The starting design was an 87-residue minibinder that laid two helices against a largely acidic patch of its target, the starvation-inducible DNA-binding protein.

Target sequence: MLDPSRAGDPGLAVTELSDSLNRLLADVFALYLKTKNFHWHMSGPHFRDYHLMLDEQSDQIFAITDDIAERVRKIGGTTLRSIGNIARLQRLRDNDEESVTPHAMLRELHADNLALVAAMLESHDLCDDHADVATASLLENWIDEAQRRAWFLAEAAK

Starting binder sequence: VQRQIRHYQRVLAKVRRKVAALLRSGREHGNRGSPAYQAARERLRGRLQRNRKYIEAFKAANPGDPSAQRQLAALLRQIEEMLAQLQ

Here is the predicted structure of the unmutated complex.
Amino acid sequence: MLDPSRAGDPGLAVTELSDSLNRLLADVFALYLKTKNFHWHMSGPHFRDYHLMLDEQSDQIFAITDDIAERVRKIGGTTLRSIGNIARLQRLRDNDEESVTPHAMLRELHADNLALVAAMLESHDLCDDHADVATASLLENWIDEAQRRAWFLAEAAK
Amino acid sequence: VQRQIRHYQRVLAKVRRKVAALLRSGREHGNRGSPAYQAARERLRGRLQRNRKYIEAFKAANPGDPSAQRQLAALLRQIEEMLAQLQ
């Protein structure tokens, strides 16, 4: 529950925080699927390294989906119910192209992880405004994880 | 009381830096009409309006503390100044 000593509109805090977290959840699901897509379609002279790296990154991305959804529920909101909700709310772009080079895959995932960091920083600002320290703490960990993924992708794409 | 005021001060210091950066971007890059600039502007206005509401409520809840009243009033003036800059 949000801090009851903070005067104001508790319903607004729940609505705004839930909306923010649900958009993040949609992005996380979209990024998970794109990372798996590139993992499945990886090729080239660095195949083993990139294939395994993207599998590991996809597992890390998927692992936070439950944490995000349950945080929305813990603060009193409702969360995503369907693939259609994900598609409607995601801000990351899908990539359905038949052929994507290994380098292009890494560069695209690098940009996506940075976009996710930016979105998480916006959610963190909202947590500060509503004094939601627990959600802020979770976001700080997820930001660090996404920045580590971006770091690995950038180095691999050199 | 002072702990809560320090919280508002920290949040508004962050918002002030972001407002300054956005306004600087608008001057240096001529991008005030872009969707990205307008989205950032609206997010910052939202933060200011949200904190104004919380600070006003906290000020009303602490009428017998003159030091807190002065500090909270100063924060509200800063918010109005930044909202004006973001018009």
């Amino acid at each position: 529950m949000l801090d009851p000593s903070r005067a104001g509109d508790p319903g607004l805090a729940v609505t705004e925080l839930s909306d923010s977290l649900n958009r993040l959840l949609a992005d996380v699901f979209a990024l998970y699927l794109k990372t798996k897509n590139f993992h499945w379609h990886m090729s080239g002279p660095h195949f083993r390294d990139y294939h395994l790296m993207l599998d590991e990154q996809s597992d890390q991305i998927f692992a936070i989906t439950d944490d995000i959804a349950e945080r929305v529920r813990k603060i009193g909101g409702t969360t995503l119910r369907s693939i259609g909700n994900i598609a409607r709310l995601q801000r990351l772009r899908d990539n359905d192209e038949e052929s994507v080079t290994p380098h292009a895959m890494l560069r695209e995932l690098h940009a996506d992880n940075l976009a996710l960091v930016a979105a998480m920083l916006e959610s963190h600002d909202l947590c500060d405004d509503h004094a939601d320290v627990a959600t802020a703490s979770l976001l700080e960990n997820w930001i660090d994880e996404a920045q580590r993924r971006a770091w690995f992708l950038a180095e691999a794409a050199k | 009381v002072q702990r809560q005021i320090r919280h508002y001060q920290r949040v508004l210091a962050k918002v002030r830096r972001k407002v300054a950066a956005l306004l600087r971007s608008g001057r240096e890059h001529g991008n005030r009409g872009s969707p990205a600039y307008q989205a950032a502007r609206e997010r910052l206005r939202g933060r200011l309006q949200r904190n104004r509401k919380y600070i006003e409520a906290f000020k009303a809840a602490n009428p017998g503390d003159p030091s807190a009243q002065r500090q909270l009033a100063a924060l509200l003036r800063q918010i109005e100044e930044m909202l004006a800059q973001l018009q």

All structures here were predicted, and every binding outcome was computed from them rather than measured.

The binder's second helix supplied most of the interface. Its Arg43 formed a salt bridge with target Glu122, Arg47 with Asp125 and Asp129, Arg50 with Glu16 and Asp129, and Lys53 with Asp9. On the same helix, Asn51 hydrogen-bonded to target Asp129, Tyr54 lay against target His130 and the loop from Arg6 to Gly8, and Ala57 touched target Ala7. From the first helix, His7 reached target Arg6 and Asp128, Val11 rested on Asp128, and Lys14 and Lys18 paired with Asp128 and Asp125, respectively.

## Mutant 1

With His7→Arg and Ala61→Lys in place in the binder, predicted binding stayed about level. Arg7 lost the histidine's hydrogen bond to the backbone of target Asp128 and bonded to the backbone of target Arg6, bringing two positive side chains together. Lys61 only grazed target Asp9. The binder shifted, gaining contact with target Gly8 but losing salt bridges to Glu16 and Glu122, so gains and losses may have cancelled. Neither change was kept.

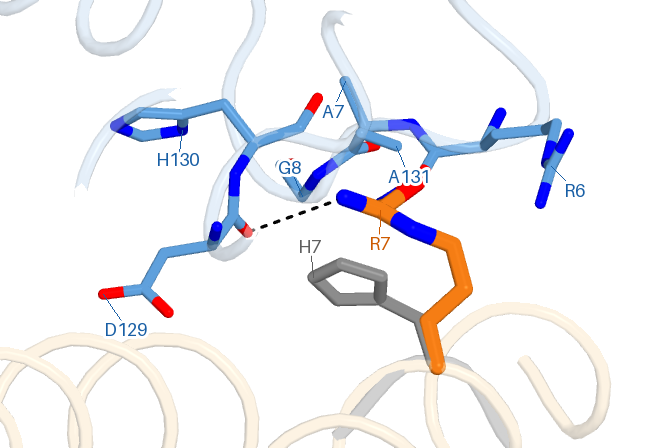
His7→Arg near target Arg6 and Asp129, with the old binder laid onto the new pose, the old side chain gray, the new one orange and target residues blue. These views use one predicted model apiece and draw its polar contacts as dashes; the text goes by what most predictions agree on, which may be fewer bonds.

## Mutant 2

The binder was changed by Arg43→Lys and Tyr54→Val, and a large predicted impairment followed. Lysine retained the charge that had paired with target Glu122, but valine lacked the ring and hydroxyl with which tyrosine had engaged target His130. No reliable pose emerged, and the two effects could not be separated.

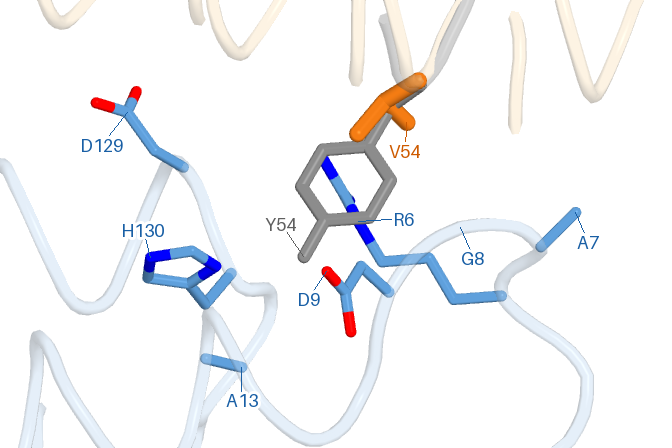
Tyr54→Val laid onto the earlier pose, near target Arg6, Ala7 and His130.

## Mutant 3

His7→Trp and Asn51→Tyr, within the binding region, were predicted to disfavor binding. The original side chains had made hydrogen bonds to target Arg6, Asp128 and Asp129. Larger aromatic rings may have fitted these polar sites poorly, although the mutant's placement was too uncertain to show this.

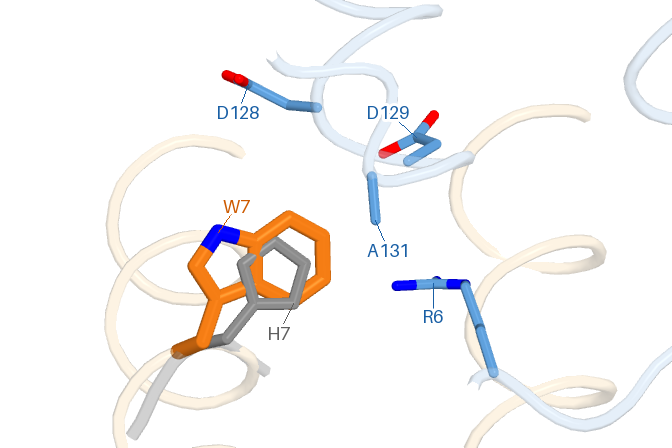
His7→Trp laid onto the earlier pose, near target Arg6 and Asp128.

## Mutant 4

With Tyr54→Glu in place, predicted binding fell sharply, and no dependable pose was found. This single change removed the ring that had rested against target His130 and the neighboring loop. It also introduced a negative charge near target Asp9 and Asp129, so repulsion may have compounded the lost packing.

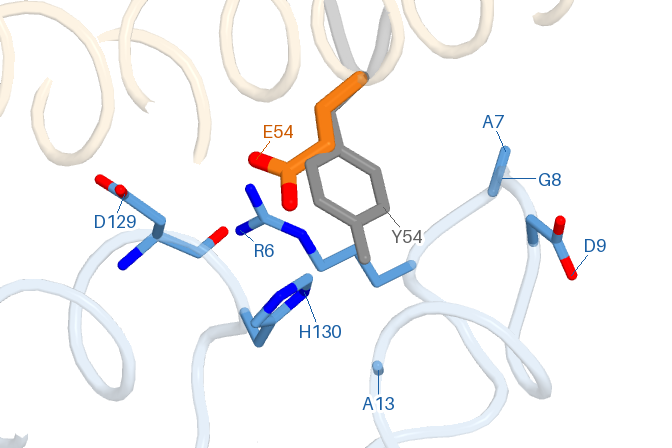
Tyr54→Glu laid onto the earlier pose, near target Asp9, Asp129 and His130.

## Mutant 5

The binder received Arg43→Lys, Arg50→Tyr and Asn51→Tyr. Modelled binding was severely impaired, and the pose became uncertain. Arg50 and Asn51 had both held target Asp129, and a neutral tyrosine could not reproduce the arginine's salt bridges. That loss was a plausible cause, though any of the three changes could have contributed.

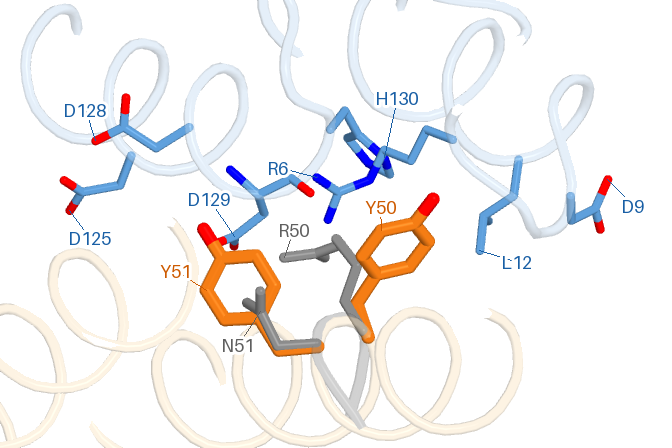
Arg50→Tyr and Asn51→Tyr laid onto the earlier pose, near target Asp129 and His130.

## Mutant 6

His7→Tyr and Val11→Tyr, on the binding face of the first helix, strongly disfavored predicted binding. His7 had bonded to the backbone of target Asp128, and Val11 had sat against the same residue. Two tyrosines a helical turn apart may have crowded this spot, but there was no trustworthy pose to inspect.

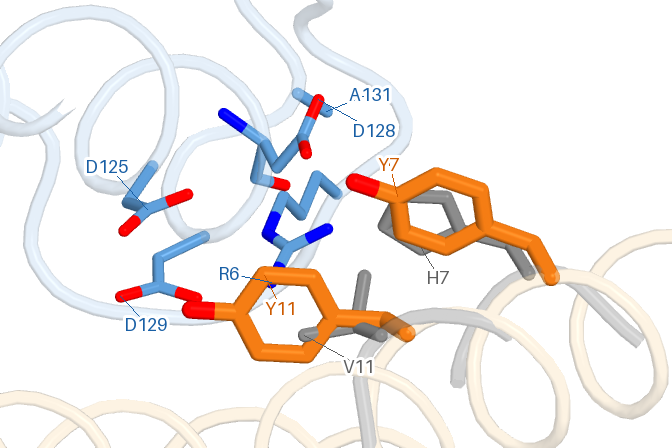
His7→Tyr and Val11→Tyr laid onto the earlier pose, near target Arg6 and Asp128.

## Mutant 7

With Ala36→Gln in place, computed binding was essentially unchanged. Neither side chain made lasting contact with the target from this part of the second helix, which probably explained the indifference. The starting design remained the best design so far.

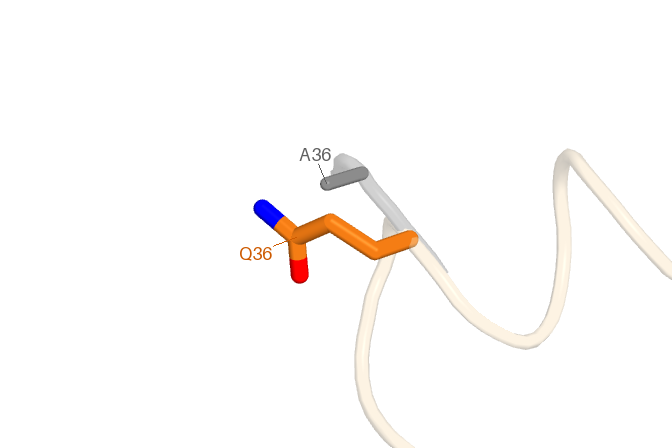
Ala36→Gln, with no target residue close enough to be drawn.

## Mutant 8

The binder was changed by His7→Asp, Arg50→Pro and Lys53→Met. A large predicted loss followed, with no settled pose. Together the changes removed the charges that had paired with target Asp9, Glu16 and Asp129, and put an acid near target Asp128. Proline, which lacks a backbone amide hydrogen, may also have disrupted the second helix.

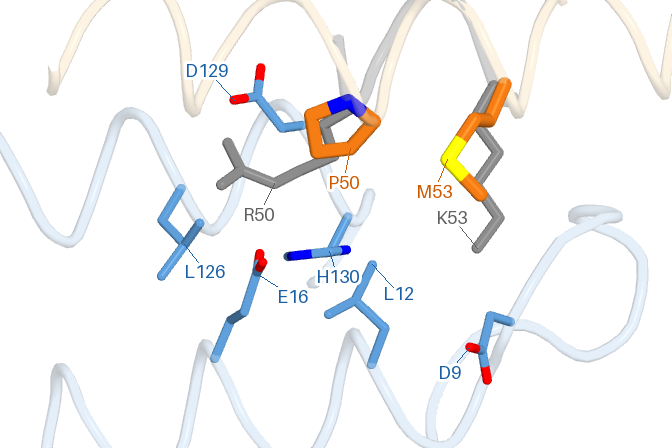
Arg50→Pro and Lys53→Met laid onto the earlier pose, near target Asp9, Glu16 and Asp129.

## Mutant 9

Arg6→Ala, Lys18→Gln and Ala61→Lys in the binder were predicted to favor binding strongly. Binder positions 6 and 61 had no stable target contact before or after. Position 18 lost its salt bridge to target Asp125, and Val11 lost its contact with target Asp128. The contacts therefore did not explain the gain, and no single change could be credited. All three were carried forward in the new best design so far.

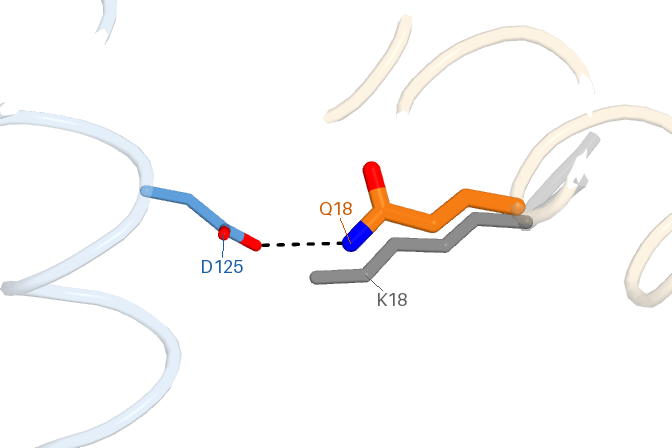
Lys18→Gln beside target Asp125.

## Mutant 10

With Ala40→Asp and Lys53→Thr added, predicted binding rose. In the best design so far, neither of these second-helix positions had held a steady partner, Lys53 having lost its pairing with target Asp9. Thr53 merely brushed target Gly8, while Asp40 sat near target Glu122, a normally unfavorable meeting of like charges. These contacts offered no clear reason for the improvement. Both changes were kept.

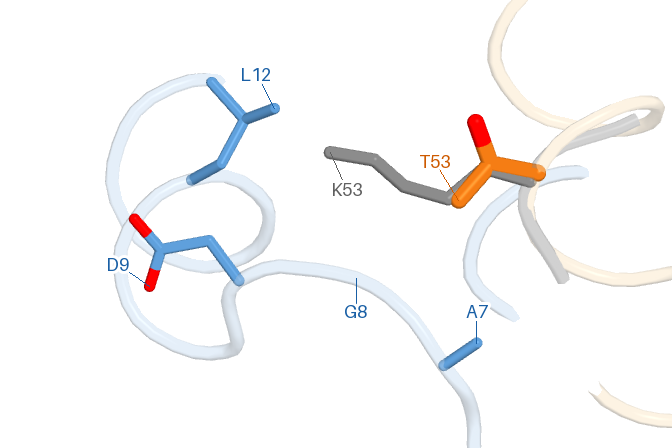
Lys53→Thr near target Gly8 and Asp9.

## Mutant 11

The binder next received Gln4→Arg and Arg43→Leu, and computed binding was greatly impaired. Leu43 still lay against target Glu122 but could not form the arginine's salt bridges, which by now reached both Glu122 and Asp125. Arg4 lost the glutamine's faint contact with target Arg6, and the binder shifted. The result suggested that position 43 needed charge as well as packing, although its effect was not isolated.

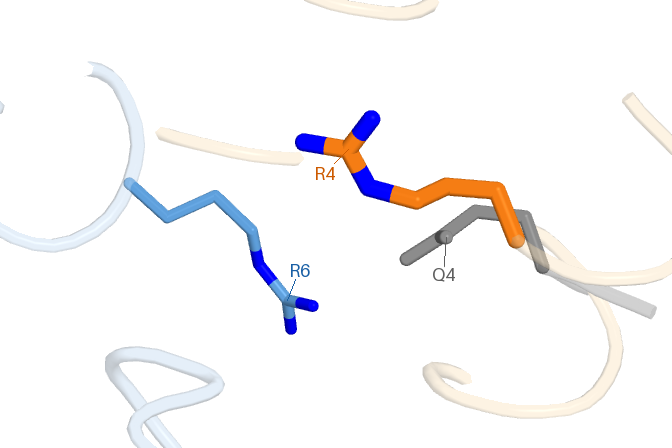
Gln4→Arg near target Arg6.

## Mutant 12

His7→Arg, within the binding region, favored predicted binding. His7 had by this stage been only lightly in contact with target Asp128, whereas the longer arginine hydrogen-bonded to that residue's backbone. In mutant 1, the same change, made alongside Ala61→Lys, had placed the arginine beside positively charged target Arg6 and brought no net benefit. Its value thus appeared to depend on the surrounding design and pose. This mutant became the best design so far.

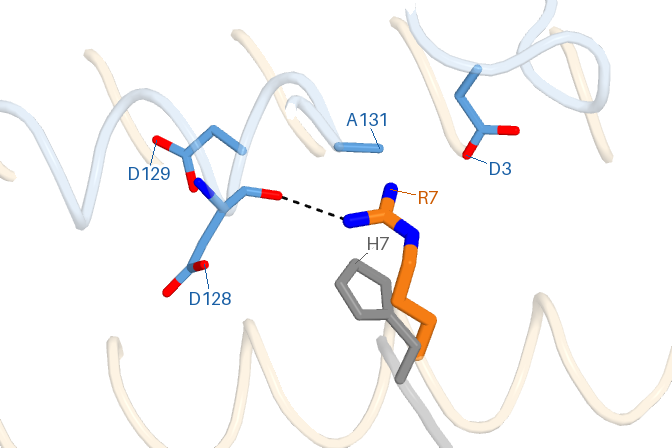
His7→Arg near target Asp3, Asp128 and Asp129.

## Mutant 13

With Gln4→Ser and Tyr54→Ser in place, modelled binding fell. Gln4 had only skimmed target Asp3 and Ser5, whereas Tyr54 had packed against target Arg6 and His130 and hydrogen-bonded to the latter. Neither serine maintained a contact. The missing tyrosine was the likelier cause, in keeping with mutant 4.

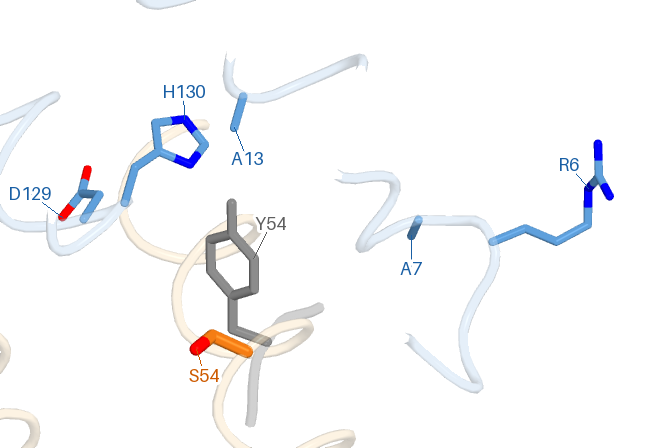
Tyr54→Ser near target Arg6 and His130.

## Mutant 14

The binder was changed by Gln18→Leu, Arg50→Gly and Lys61→Arg. What followed was a severe predicted impairment, without a reliable pose. In the best design so far, Gln18 made a hydrogen bond to target Asp125, which a leucine side chain could not supply, while Lys61 had no regular partner. Glycine removed the entire side chain that had bridged target Glu16 and Asp129, and may also have loosened the helix.

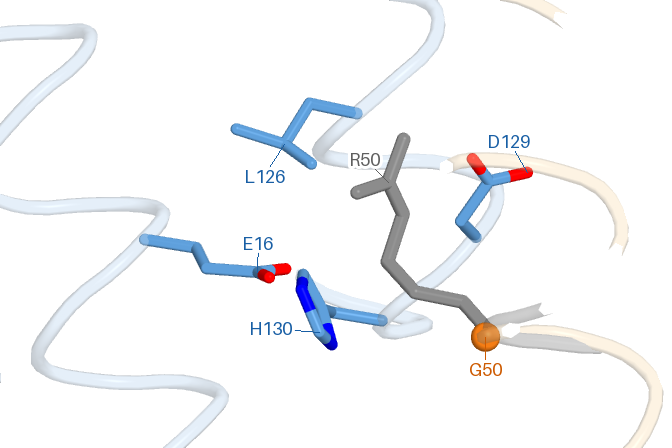
Arg50→Gly laid onto the earlier pose, near target Glu16, Leu126 and Asp129.

## Mutant 15

Asp40→Ala and Arg47→His, along the second helix, were predicted to disfavor binding strongly. Ala40 removed the like charge near target Glu122. His47 still touched target Asp125 and hydrogen-bonded to Asp129, but this shorter, mostly neutral side chain lost the salt bridges to both. The binder shifted, with Lys14 switching from target Asp125 to Asp128 and Gln18 losing its hydrogen bond. The weakened hold on Asp125 and Asp129 probably mattered, though a cost from reversing Asp40 could not be excluded.

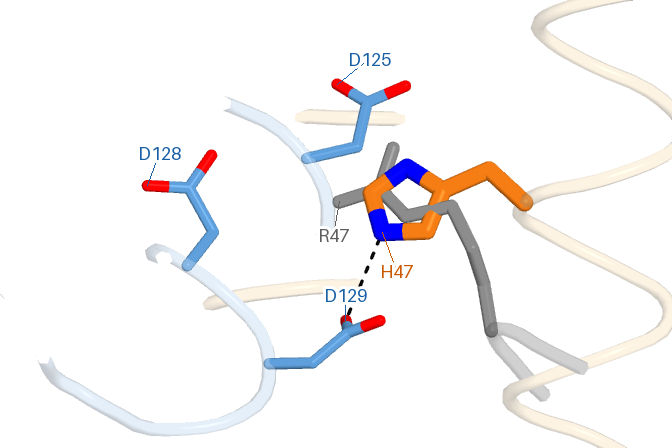
Arg47→His near target Asp125, Asp128 and Asp129.

## Mutant 16

With Gln4→Leu and Lys14→Tyr in place, predicted binding dropped steeply, and the binder could not be placed with confidence. Gln4 had made only glancing contacts, but Lys14 had formed a salt bridge with target Asp125. Losing that charge seemed the more likely explanation, although neither change was tested alone.

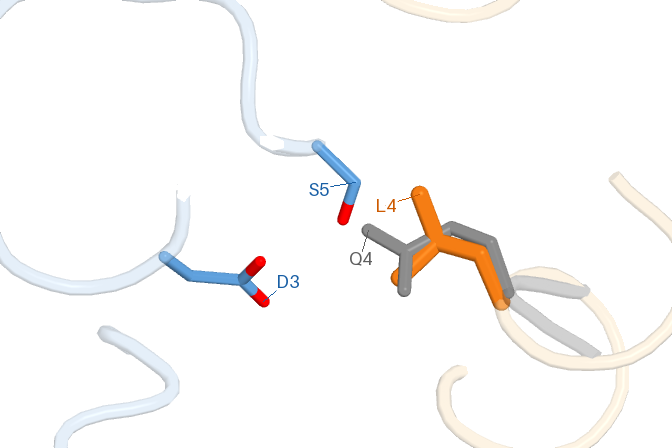
Gln4→Leu laid onto the earlier pose, near target Asp3 and Ser5.

## Mutant 17

The binder was changed by Arg50→Met alone, and computed binding was heavily impaired. Arg50 had combined salt bridges to target Glu16 and Asp129 with packing against Leu126 and His130. Methionine offered a long, flexible side chain without the charge, and gave no convincing pose. Hydrophobic bulk was apparently insufficient here.

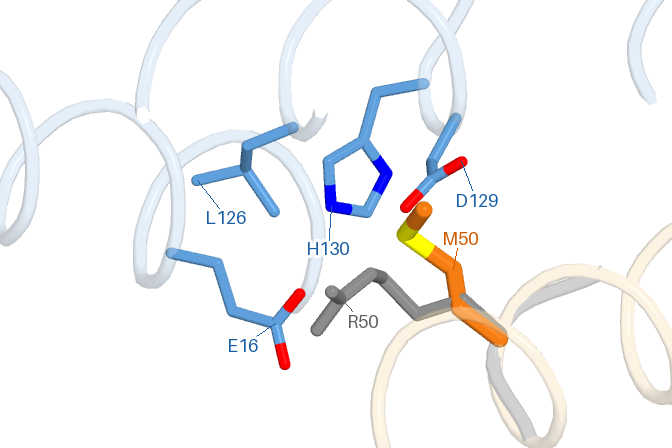
Arg50→Met laid onto the earlier pose, near target Glu16, Leu126, Asp129 and His130.

## Mutant 18

Arg50→Gln, at the center of the binding region, strongly disfavored predicted binding and left the pose uncertain. Glutamine could donate hydrogen bonds, but it was shorter than arginine and neutral. Together with the methionine result, this suggested that spanning target Glu16 and Asp129 called for arginine's positive charge and reach.

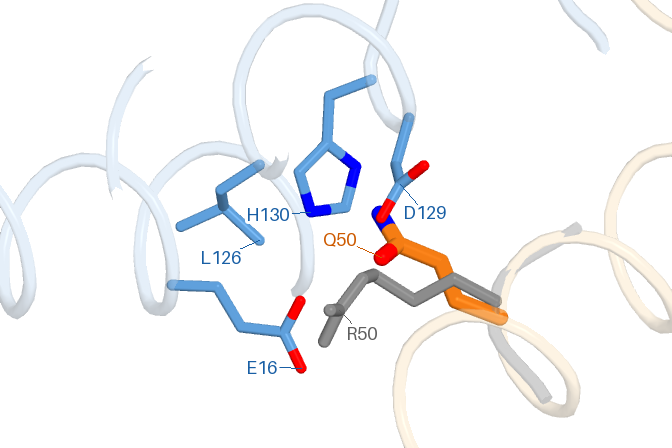
Arg50→Gln laid onto the earlier pose, near target Glu16, Leu126, Asp129 and His130.

## The final design and the target's preferences

The best design overall was mutant 12, which carried Arg6→Ala, His7→Arg, Lys18→Gln, Ala40→Asp, Lys53→Thr and Ala61→Lys. It was predicted to bind far better than the starting design, and its interface was modelled with confidence.

Final binder sequence: VQRQIARYQRVLAKVRRQVAALLRSGREHGNRGSPAYQADRERLRGRLQRNRTYIEAFKAKNPGDPSAQRQLAALLRQIEEMLAQLQ

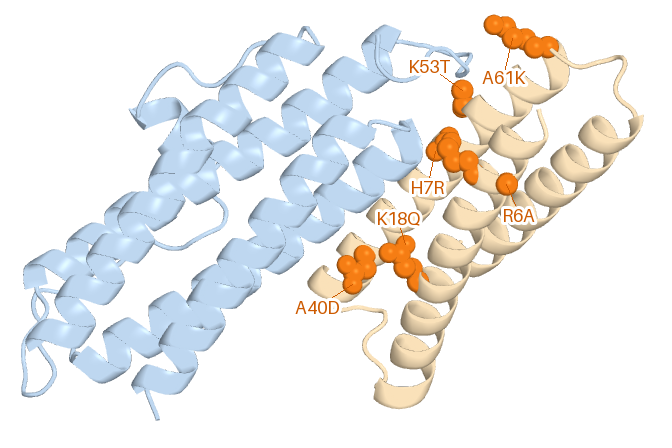
The final complex, with the target pale blue, the binder pale orange and the side chains that differ from the start as orange spheres.

The predictions favored a binder that met the target's acidic patch with a row of arginines: Arg43 facing Glu122 and Asp125, Arg47 facing Asp125 and Asp129, and Arg50 facing Glu16 and Asp129. Beside this row, they favored a tyrosine at binder position 54, able both to pack against target His130 and to hydrogen-bond to it. The evidence was firmest for Arg50 and Tyr54, each of which was changed alone.

Around this core, the favored design used Arg7 to reach the backbone of target Asp128, a compact Val11 to rest on that residue, a positive Lys14 and polar Gln18 to engage target Asp125, and a small, polar Asn51 to bond to target Asp129. The predictions went against mutants that neutralized the central arginines, replaced Tyr54 with a smaller or acidic residue, or brought bulky aromatic rings to binder positions 7, 11, 14 and 51, although those rings were tested only in combinations. The predicted gains came from changes around the edge of the interface, often without an evident explanation in the contacts, and all left the core residues intact.